The starting design is a 118-residue nanobody set against the L-amino acid N-acyltransferase YncA from Paraliobacillus ryukyuensis. All structures and binding changes described here are computed predictions, not experimental observations.

Target sequence: MKIREAVLGDHQAIAKVHVDSWRETYRGIVPQTYLNQLSYADRATLWEKIIASDNTVFVAENEAGDIIGFGNGGKERSGDYPNYQGEVYALYLLTDYQQHGIGKKIVKEIASHLKGLQLNGVLIWVLADNPSVGFYQAIGGKKVDEESVDIGGKQLIEAAYGFDQTIFKS

Starting design: QVQLVESGGGLVQAGGSLRLSCAASGSIRRIYEMGWYRQAPGKERELVAAIYVVLDITYYADSVKGRFTISRDNAKNTVYLQMNSLKPEDTAVYYCAAERSFSPKDYWGQGTQVTVSS

Here is the predicted structure of the unmutated complex.
Amino acid sequence: MKIREAVLGDHQAIAKVHVDSWRETYRGIVPQTYLNQLSYADRATLWEKIIASDNTVFVAENEAGDIIGFGNGGKERSGDYPNYQGEVYALYLLTDYQQHGIGKKIVKEIASHLKGLQLNGVLIWVLADNPSVGFYQAIGGKKVDEESVDIGGKQLIEAAYGFDQTIFKS
Amino acid sequence: QVQLVESGGGLVQAGGSLRLSCAASGSIRRIYEMGWYRQAPGKERELVAAIYVVLDITYYADSVKGRFTISRDNAKNTVYLQMNSLKPEDTAVYYCAAERSFSPKDYWGQGTQVTVSS
Repeated sequence: MKIREAVLGDHQAIAKVHVDSWRETYRGIVPQTYLNQLSYADRATLWEKIIASDNTVFVAENEAGDIIGFGNGGKERSGDYPNYQGEVYALYLLTDYQQHGIGKKIVKEIASHLKGLQLNGVLIWVLADNPSVGFYQAIGGKKVDEESVDIGGKQLIEAAYGFDQTIFKS
Repeated sequence: QVQLVESGGGLVQAGGSLRLSCAASGSIRRIYEMGWYRQAPGKERELVAAIYVVLDITYYADSVKGRFTISRDNAKNTVYLQMNSLKPEDTAVYYCAAERSFSPKDYWGQGTQVTVSS
């Protein structure tokens, strides 16, 4: 497994990981009609633009060179969390690769990149019913906030996990 | 919860212009993306333009590039679609949509009709 910065041309593979991971992660959590509206083409257009911008996207490759995961981040948008100046905007892995420590490696790359931009600490929002919520705790995240949301008539909880710089020293 | 209200649709001659507005209210600070979609009779709903608000990045369907501009007024929590050089094939119901951080496009407006006569 290898983590690298995305280049133009990666956008279609990133879009596939994004849509496929969304559908798998949220199956049974959000209404299927919302998941059916996801578009590979729309996500590819977005990721092409992001990769062409100043934002750094990290990809995980398997040994065959296939992109199986990705993530990006930037400045925390609200200003409500002074101890967490960065935010992970996306972190997605294909289901078959979620038990291999790859997610932790992607988060470390994002946090290290943002620290180089003088953004210390990162915040990650996740649905509390996401089966991967234990992952954020296991890599040293601390729950710092939560909010109730109604998605398609279903009441869900979003939780914020904060990560300071010391949890990535290993 | 997020509420989206569209306005600005109507009847216009080919070559004309319209400006659509989408006012967002509620828990808007965690919206990652807002966009405009359209659906013509007998066709599937398609992307027109979107803004990825976390990085302030806009993107467009090929069919509207150079003619439509999406923009955002953060103070009013409003997203605009400026539609120039309109063609009869732009006739559709236009929907505003929003996406929060881990929610697929789960907030939609009720739509506004745009009709472009030849």

Numbering runs sequentially along each chain, without an antibody scheme. The binder's CDR2 lays Tyr52, Ile57 and Tyr59 along the target helix bearing Leu46, Lys49 and Ile50. In CDR1, Arg29 and Arg30 form salt bridges with target Asp80 and Glu147, while CDR3 places Phe102 against target Trp125.

## Design 1: positions 32, 54 and 106

With Tyr32→Arg, Val54→Ile and Asp106→Glu, the binder is predicted to rank below the starting design. Tyr32 hydrogen-bonds to target Glu87 and leans on Tyr89. Arginine instead bonds to the Tyr89 backbone and sits beside target Arg77, where like charges may repel. The other two mutations keep their neighbours. The starting design remains the parent sequence, the best so far and the base for further mutations.

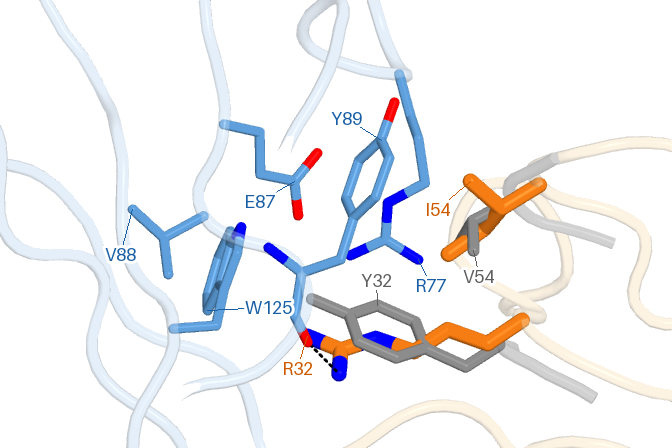
Tyr32→Arg and Val54→Ile, with old side chains gray, new ones orange, and target residues including Arg77, Glu87 and Tyr89 blue. Each close-up shows one of several predicted models, with close polar atoms joined by dashes; the discussion ignores those that don't recur across predictions.

## Design 2: positions 29, 31 and 59

With Arg29→Gly, Ile31→Arg and Tyr59→Gly, predicted affinity falls sharply. The glycines give up the salt bridge to target Asp80 and Tyr59's grip on the helix, and the pose shifts. Arg31 pairs with target Glu147, but binder Arg30 loses that partner, so the new bridge probably compensates little.

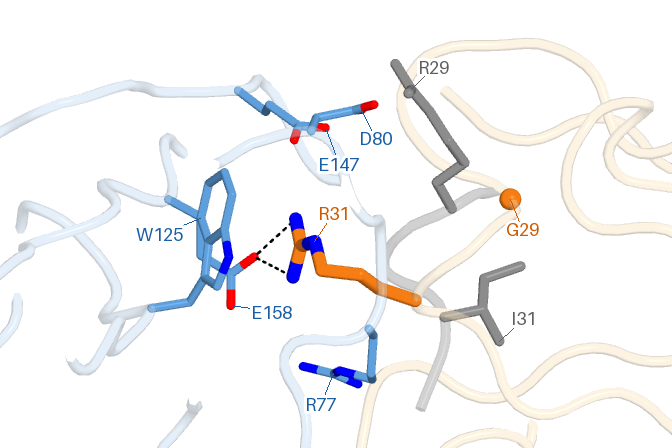
Ile31→Arg and Arg29→Gly, with target Arg77, Asp80, Trp125 and Glu147.

## Design 3: positions 52, 101 and 104

In the Tyr52→Asp, Ser101→Ile and Pro104→Gly variant, the binder's modelled hold is far weaker. In the parent sequence, Tyr52 covers target Leu46 and Ile50, Pro104 meets target Leu38, and Ser101 makes only glancing contact. The variant cannot be placed reliably, so its contacts offer no explanation, though a charge facing nonpolar side chains is a plausible liability.

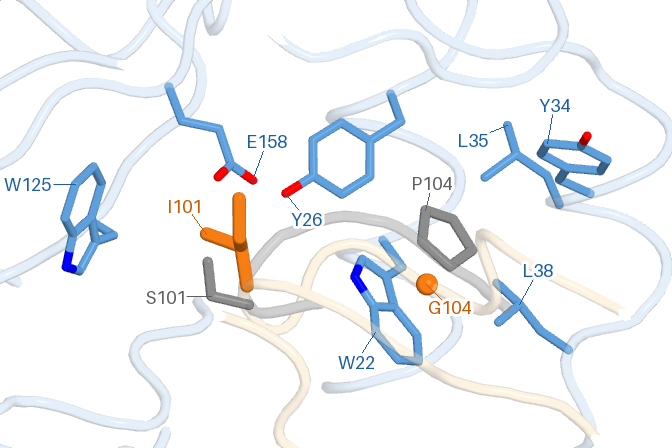
Pro104→Gly and Ser101→Ile, overlaid on the earlier design's pose, with target Trp22, Tyr34, Leu38 and Trp125.

## Design 4: positions 52, 54 and 103

Tyr52→Phe, Val54→Pro and Ser103→Gly give what is predicted to be a better binder. Phe52 keeps target Leu46 and Ile50 and adds Tyr89, a setting that may suit a nonpolar ring. Pro54 retains valine's contacts with target Arg77 and Tyr89, while Gly103 trades contact with target Ile151 for a backbone hydrogen bond to Arg43. No single mutation can take the credit, and all three enter the parent sequence.

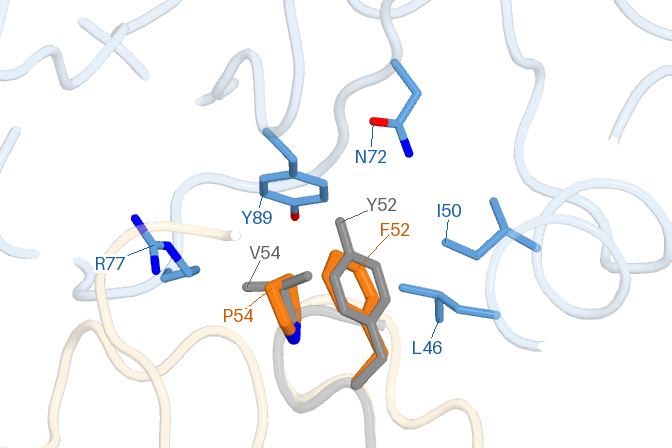
Tyr52→Phe and Val54→Pro, with target Leu46, Ile50, Arg77 and Tyr89.

## Design 5: positions 29, 102 and 104

Built from the new parent sequence, the Arg29→Lys, Phe102→Ala and Pro104→Gly variant is predicted to be neither stronger nor weaker. Phe102 now nestles among target His18, Leu46, Trp47, Tyr89 and Ala90, whereas alanine offers only backbone hydrogen bonds. Lys29 loses arginine's salt bridges, and Gly104 bonds through its backbone to target Tyr34. Losses and gains may be cancelling, and none of the mutations is kept.

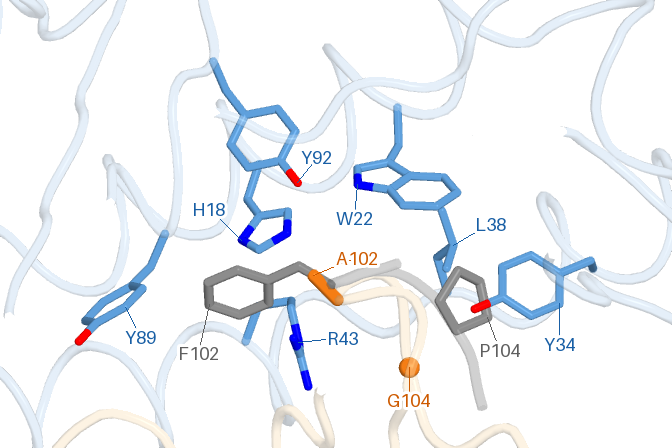
Phe102→Ala and Pro104→Gly, with target His18, Trp22, Tyr34 and Tyr89.

## Design 6: position 59

For Tyr59→Asp, the computed verdict is strongly unfavorable. The ring lies across target Thr45 and Leu46, and aspartate abandons both for a salt bridge with Lys49. Since this is the only mutation, it suggests that covering the helix matters more here than pairing charges.

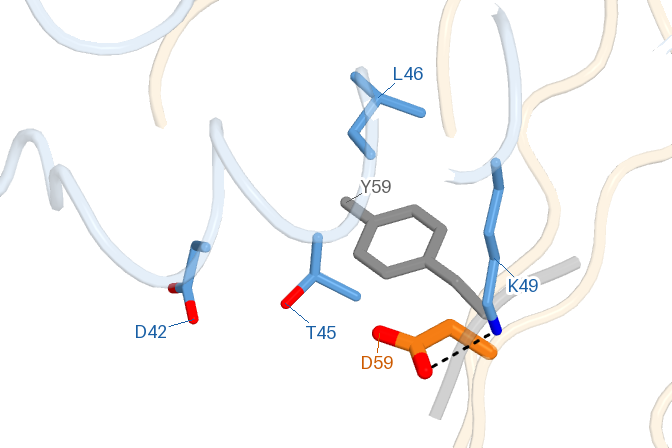
Tyr59→Asp, with target Asp42, Thr45, Leu46 and Lys49.

## Design 7: position 104

With Pro104→Gly alone, the binder is expected to rank above the parent sequence. Proline rests against target Trp22, Tyr34 and Leu38. Glycine instead makes a backbone hydrogen bond to Tyr34, perhaps helped by its flexibility. The mutation is carried forward, and its benefit implies that the other two mutations in design 5 together carry a cost.

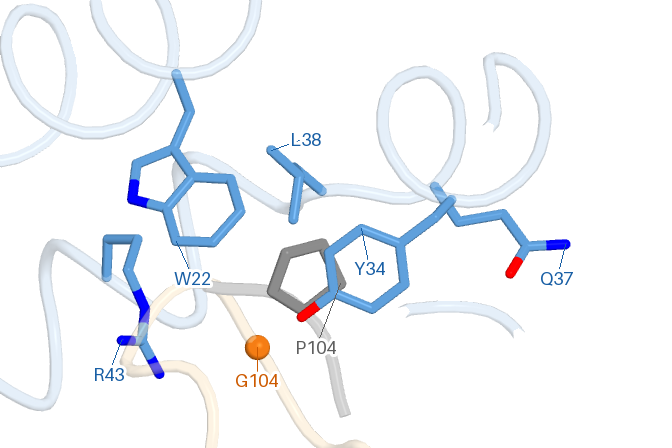
Pro104→Gly, with target Trp22, Tyr34 and Leu38.

## Design 8: positions 31, 59 and 107

With Ile31→Leu, Tyr59→Trp and Tyr107→Leu, predicted affinity stays about where it was. Leu31 preserves a backbone bond to target Arg77, and Leu107 loses only a faint contact with target Asp150. Trp59 covers target Thr45, Leu46 and Lys49, consistent with the helix accepting another large aromatic. The parent sequence stands.

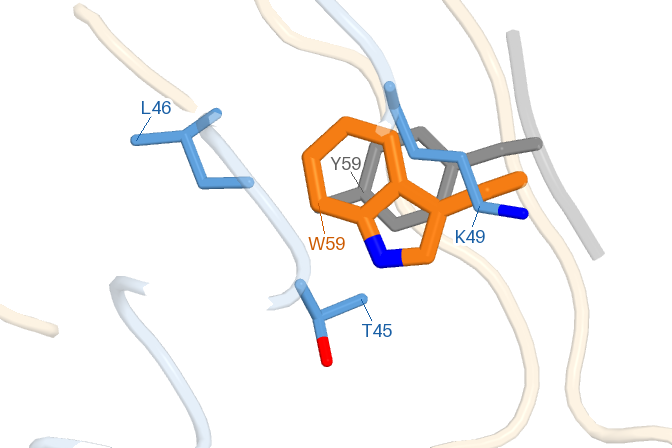
Tyr59→Trp, with target Thr45, Leu46 and Lys49.

## Design 9: positions 32, 102 and 103

In the Tyr32→Gln, Phe102→Met and Gly103→Ser variant, the predicted hold is weaker. Met102 touches target Ala90 and Tyr92 but loses the ring's contacts with His18, Leu46, Trp47 and Tyr89. Binder positions 32 and 103 only graze the target before and after, making the poorly filled pocket the likeliest cause.

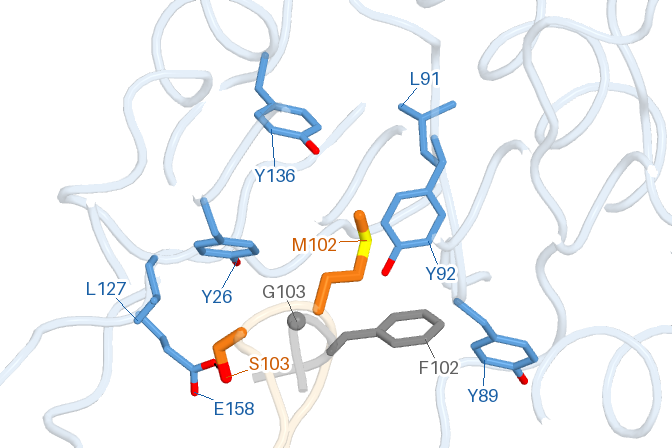
Phe102→Met and Gly103→Ser, with the old binder overlaid on the new pose, and target Tyr26, Tyr89 and Tyr92.

## Design 10: positions 29, 57 and 100

Arg29→Leu, Ile57→Val and Arg100→Gln are predicted to be a roughly neutral change and are not kept. Leu29 and Gln100 still touch target Glu147 and Val149, respectively, but the arginines' salt bridges disappear. Val57 stays beside target Ser53. Those bridges seem dispensable, although new contacts from binder Arg30 and Tyr32 to target Arg77 may offset their loss.

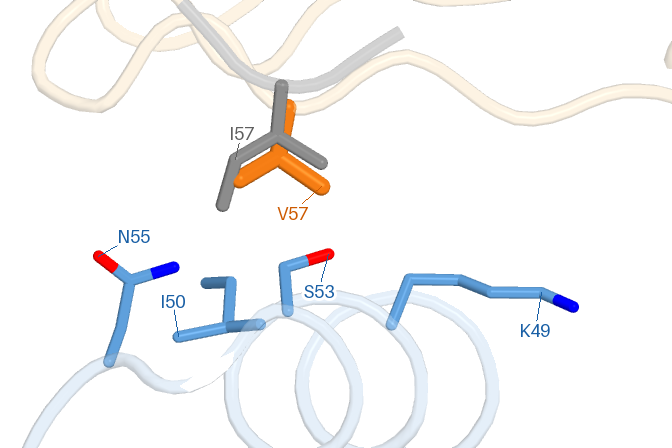
Ile57→Val, with target Lys49, Ile50 and Ser53.

## Design 11: positions 30, 57 and 59

Made from the same parent sequence, the Arg30→Lys, Ile57→Thr and Tyr59→Asp variant is modelled as much the weaker binder. Lys30 keeps the bridge to target Glu158 but not Glu147, and Thr57 leaves target Ile50 while hydrogen-bonding to Ser53. Asp59 again pairs with target Lys49 and, judging by design 6, could explain the drop by itself.

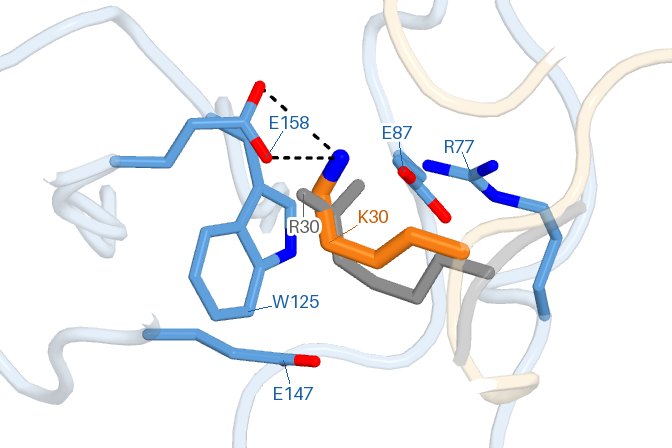
Arg30→Lys, with target Arg77, Trp125, Glu147 and Glu158.

## Design 12: positions 52, 54 and 105

For Phe52→Asn, Pro54→Ala and Lys105→Phe, the predicted verdict is unfavorable. Asn52 loses target Ile50 and scarcely reaches Leu46, while Ala54 keeps proline's partners. Phe105 forfeits a salt bridge to target Asp42 for little contact. Either loss could matter, and the first echoes the polar replacement in design 3.

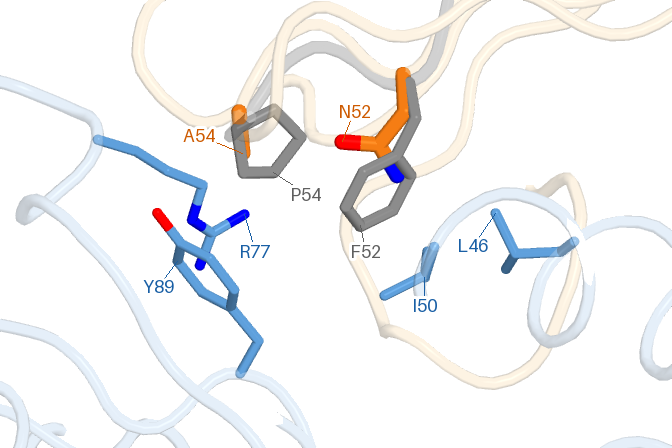
Pro54→Ala and Phe52→Asn, with target Leu46, Ile50, Arg77 and Tyr89.

## Design 13: positions 32, 99 and 100

With Tyr32→Ile, Glu99→Asn and Arg100→Lys, the binder is predicted to rank above the parent sequence. Ile32 settles against target Arg77, replacing a loosely engaged tyrosine. Asn99 removes a negative charge near target Asp42, possibly easing repulsion. It also gives up a bridge to target Arg43, which binder Glu33 takes over. Lys100 keeps target Glu147 and Val149, loses Glu158 and adds a backbone bond to Arg77. All three are carried forward, their separate contributions unknown.

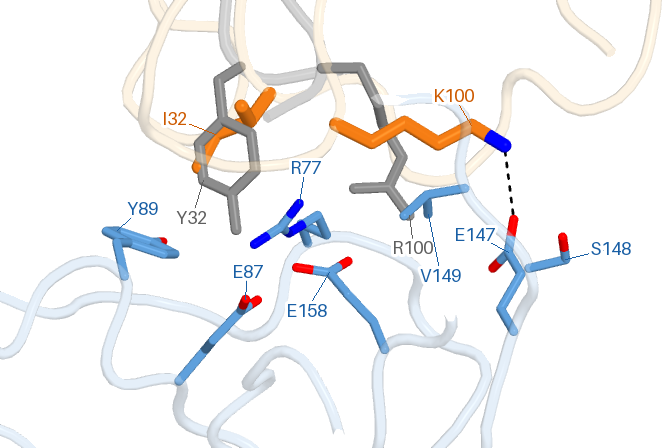
Arg100→Lys and Tyr32→Ile, with target Arg77, Tyr89, Glu147 and Val149.

## Design 14: position 107

With Tyr107→Trp, computed affinity is essentially unchanged. Tyrosine lies against target Asp150 and hydrogen-bonds to its backbone, whereas tryptophan merely brushes it. That contact appears to contribute little, and the parent sequence keeps tyrosine.

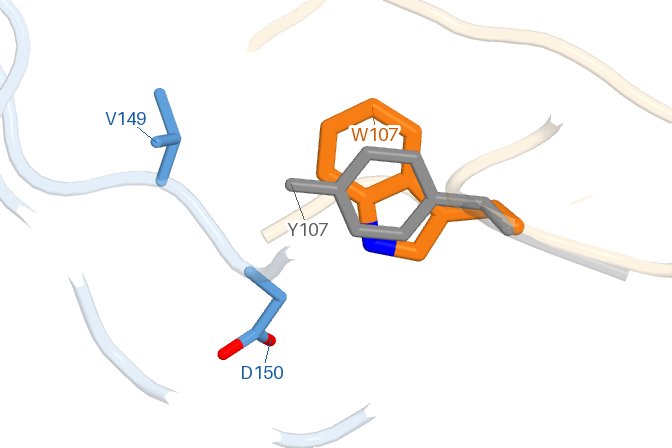
Tyr107→Trp, with target Val149 and Asp150.

## Design 15: positions 32, 59 and 103

In the Ile32→Leu, Tyr59→Val and Gly103→Thr variant, the expected hold is weaker. Leu32 still meets target Arg77, and Val59 stays on the helix but loses the hydrogen bond to target Arg43. Thr103 gains contacts with target Trp22, Tyr34 and Arg43, yet binder Phe102 loses backbone bonds to target Trp22 and Tyr92. The missing ring or a disturbed CDR3 could be responsible.

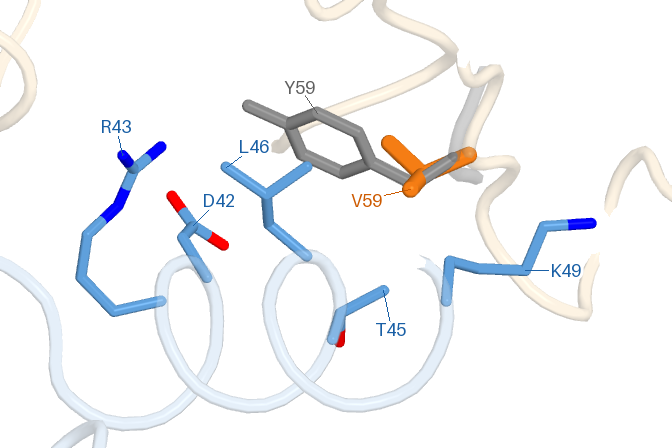
Tyr59→Val, with target Arg43, Thr45, Leu46 and Lys49.

## What the predictions favor

Design 13 is the best overall, predicted to bind far better than the start. It carries Tyr32→Ile, Tyr52→Phe, Val54→Pro, Glu99→Asn, Arg100→Lys, Ser103→Gly and Pro104→Gly.

Final sequence: QVQLVESGGGLVQAGGSLRLSCAASGSIRRIIEMGWYRQAPGKERELVAAIFVPLDITYYADSVKGRFTISRDNAKNTVYLQMNSLKPEDTAVYYCAANKSFGGKDYWGQGTQVTVSS

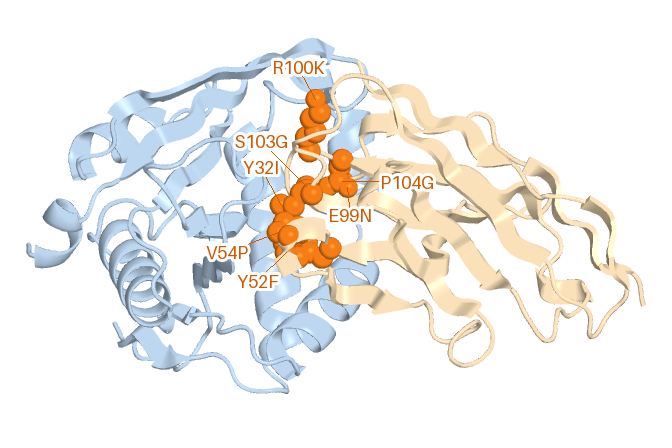
The final complex, with the target pale blue, the binder pale orange and side chains that differ from the start as orange spheres.

The predictions favor aromatic side chains at binder positions 52 and 59, covering the target helix around Leu46, and phenylalanine at 102, reaching target His18, Trp47 and Tyr89. They favor glycine at binder position 104 beside target Tyr34, and possibly at 103. Positive side chains at 30 and 100 suit the target's acidic patch around Glu147, although the binder tolerates losing charge at 29 and 100. The best design also sets Ile32 against target Arg77, Pro54 against target Tyr89 and Glu33 against target Arg43, and leaves position 99 uncharged. Binder position 107 appears permissive.

The clearest thing to avoid is aspartate at 59, despite its salt bridge. Small or polar replacements for the rings at 52 and 59, and removal of the ring at 102, also look unfavorable, though that evidence comes from mutations made in groups.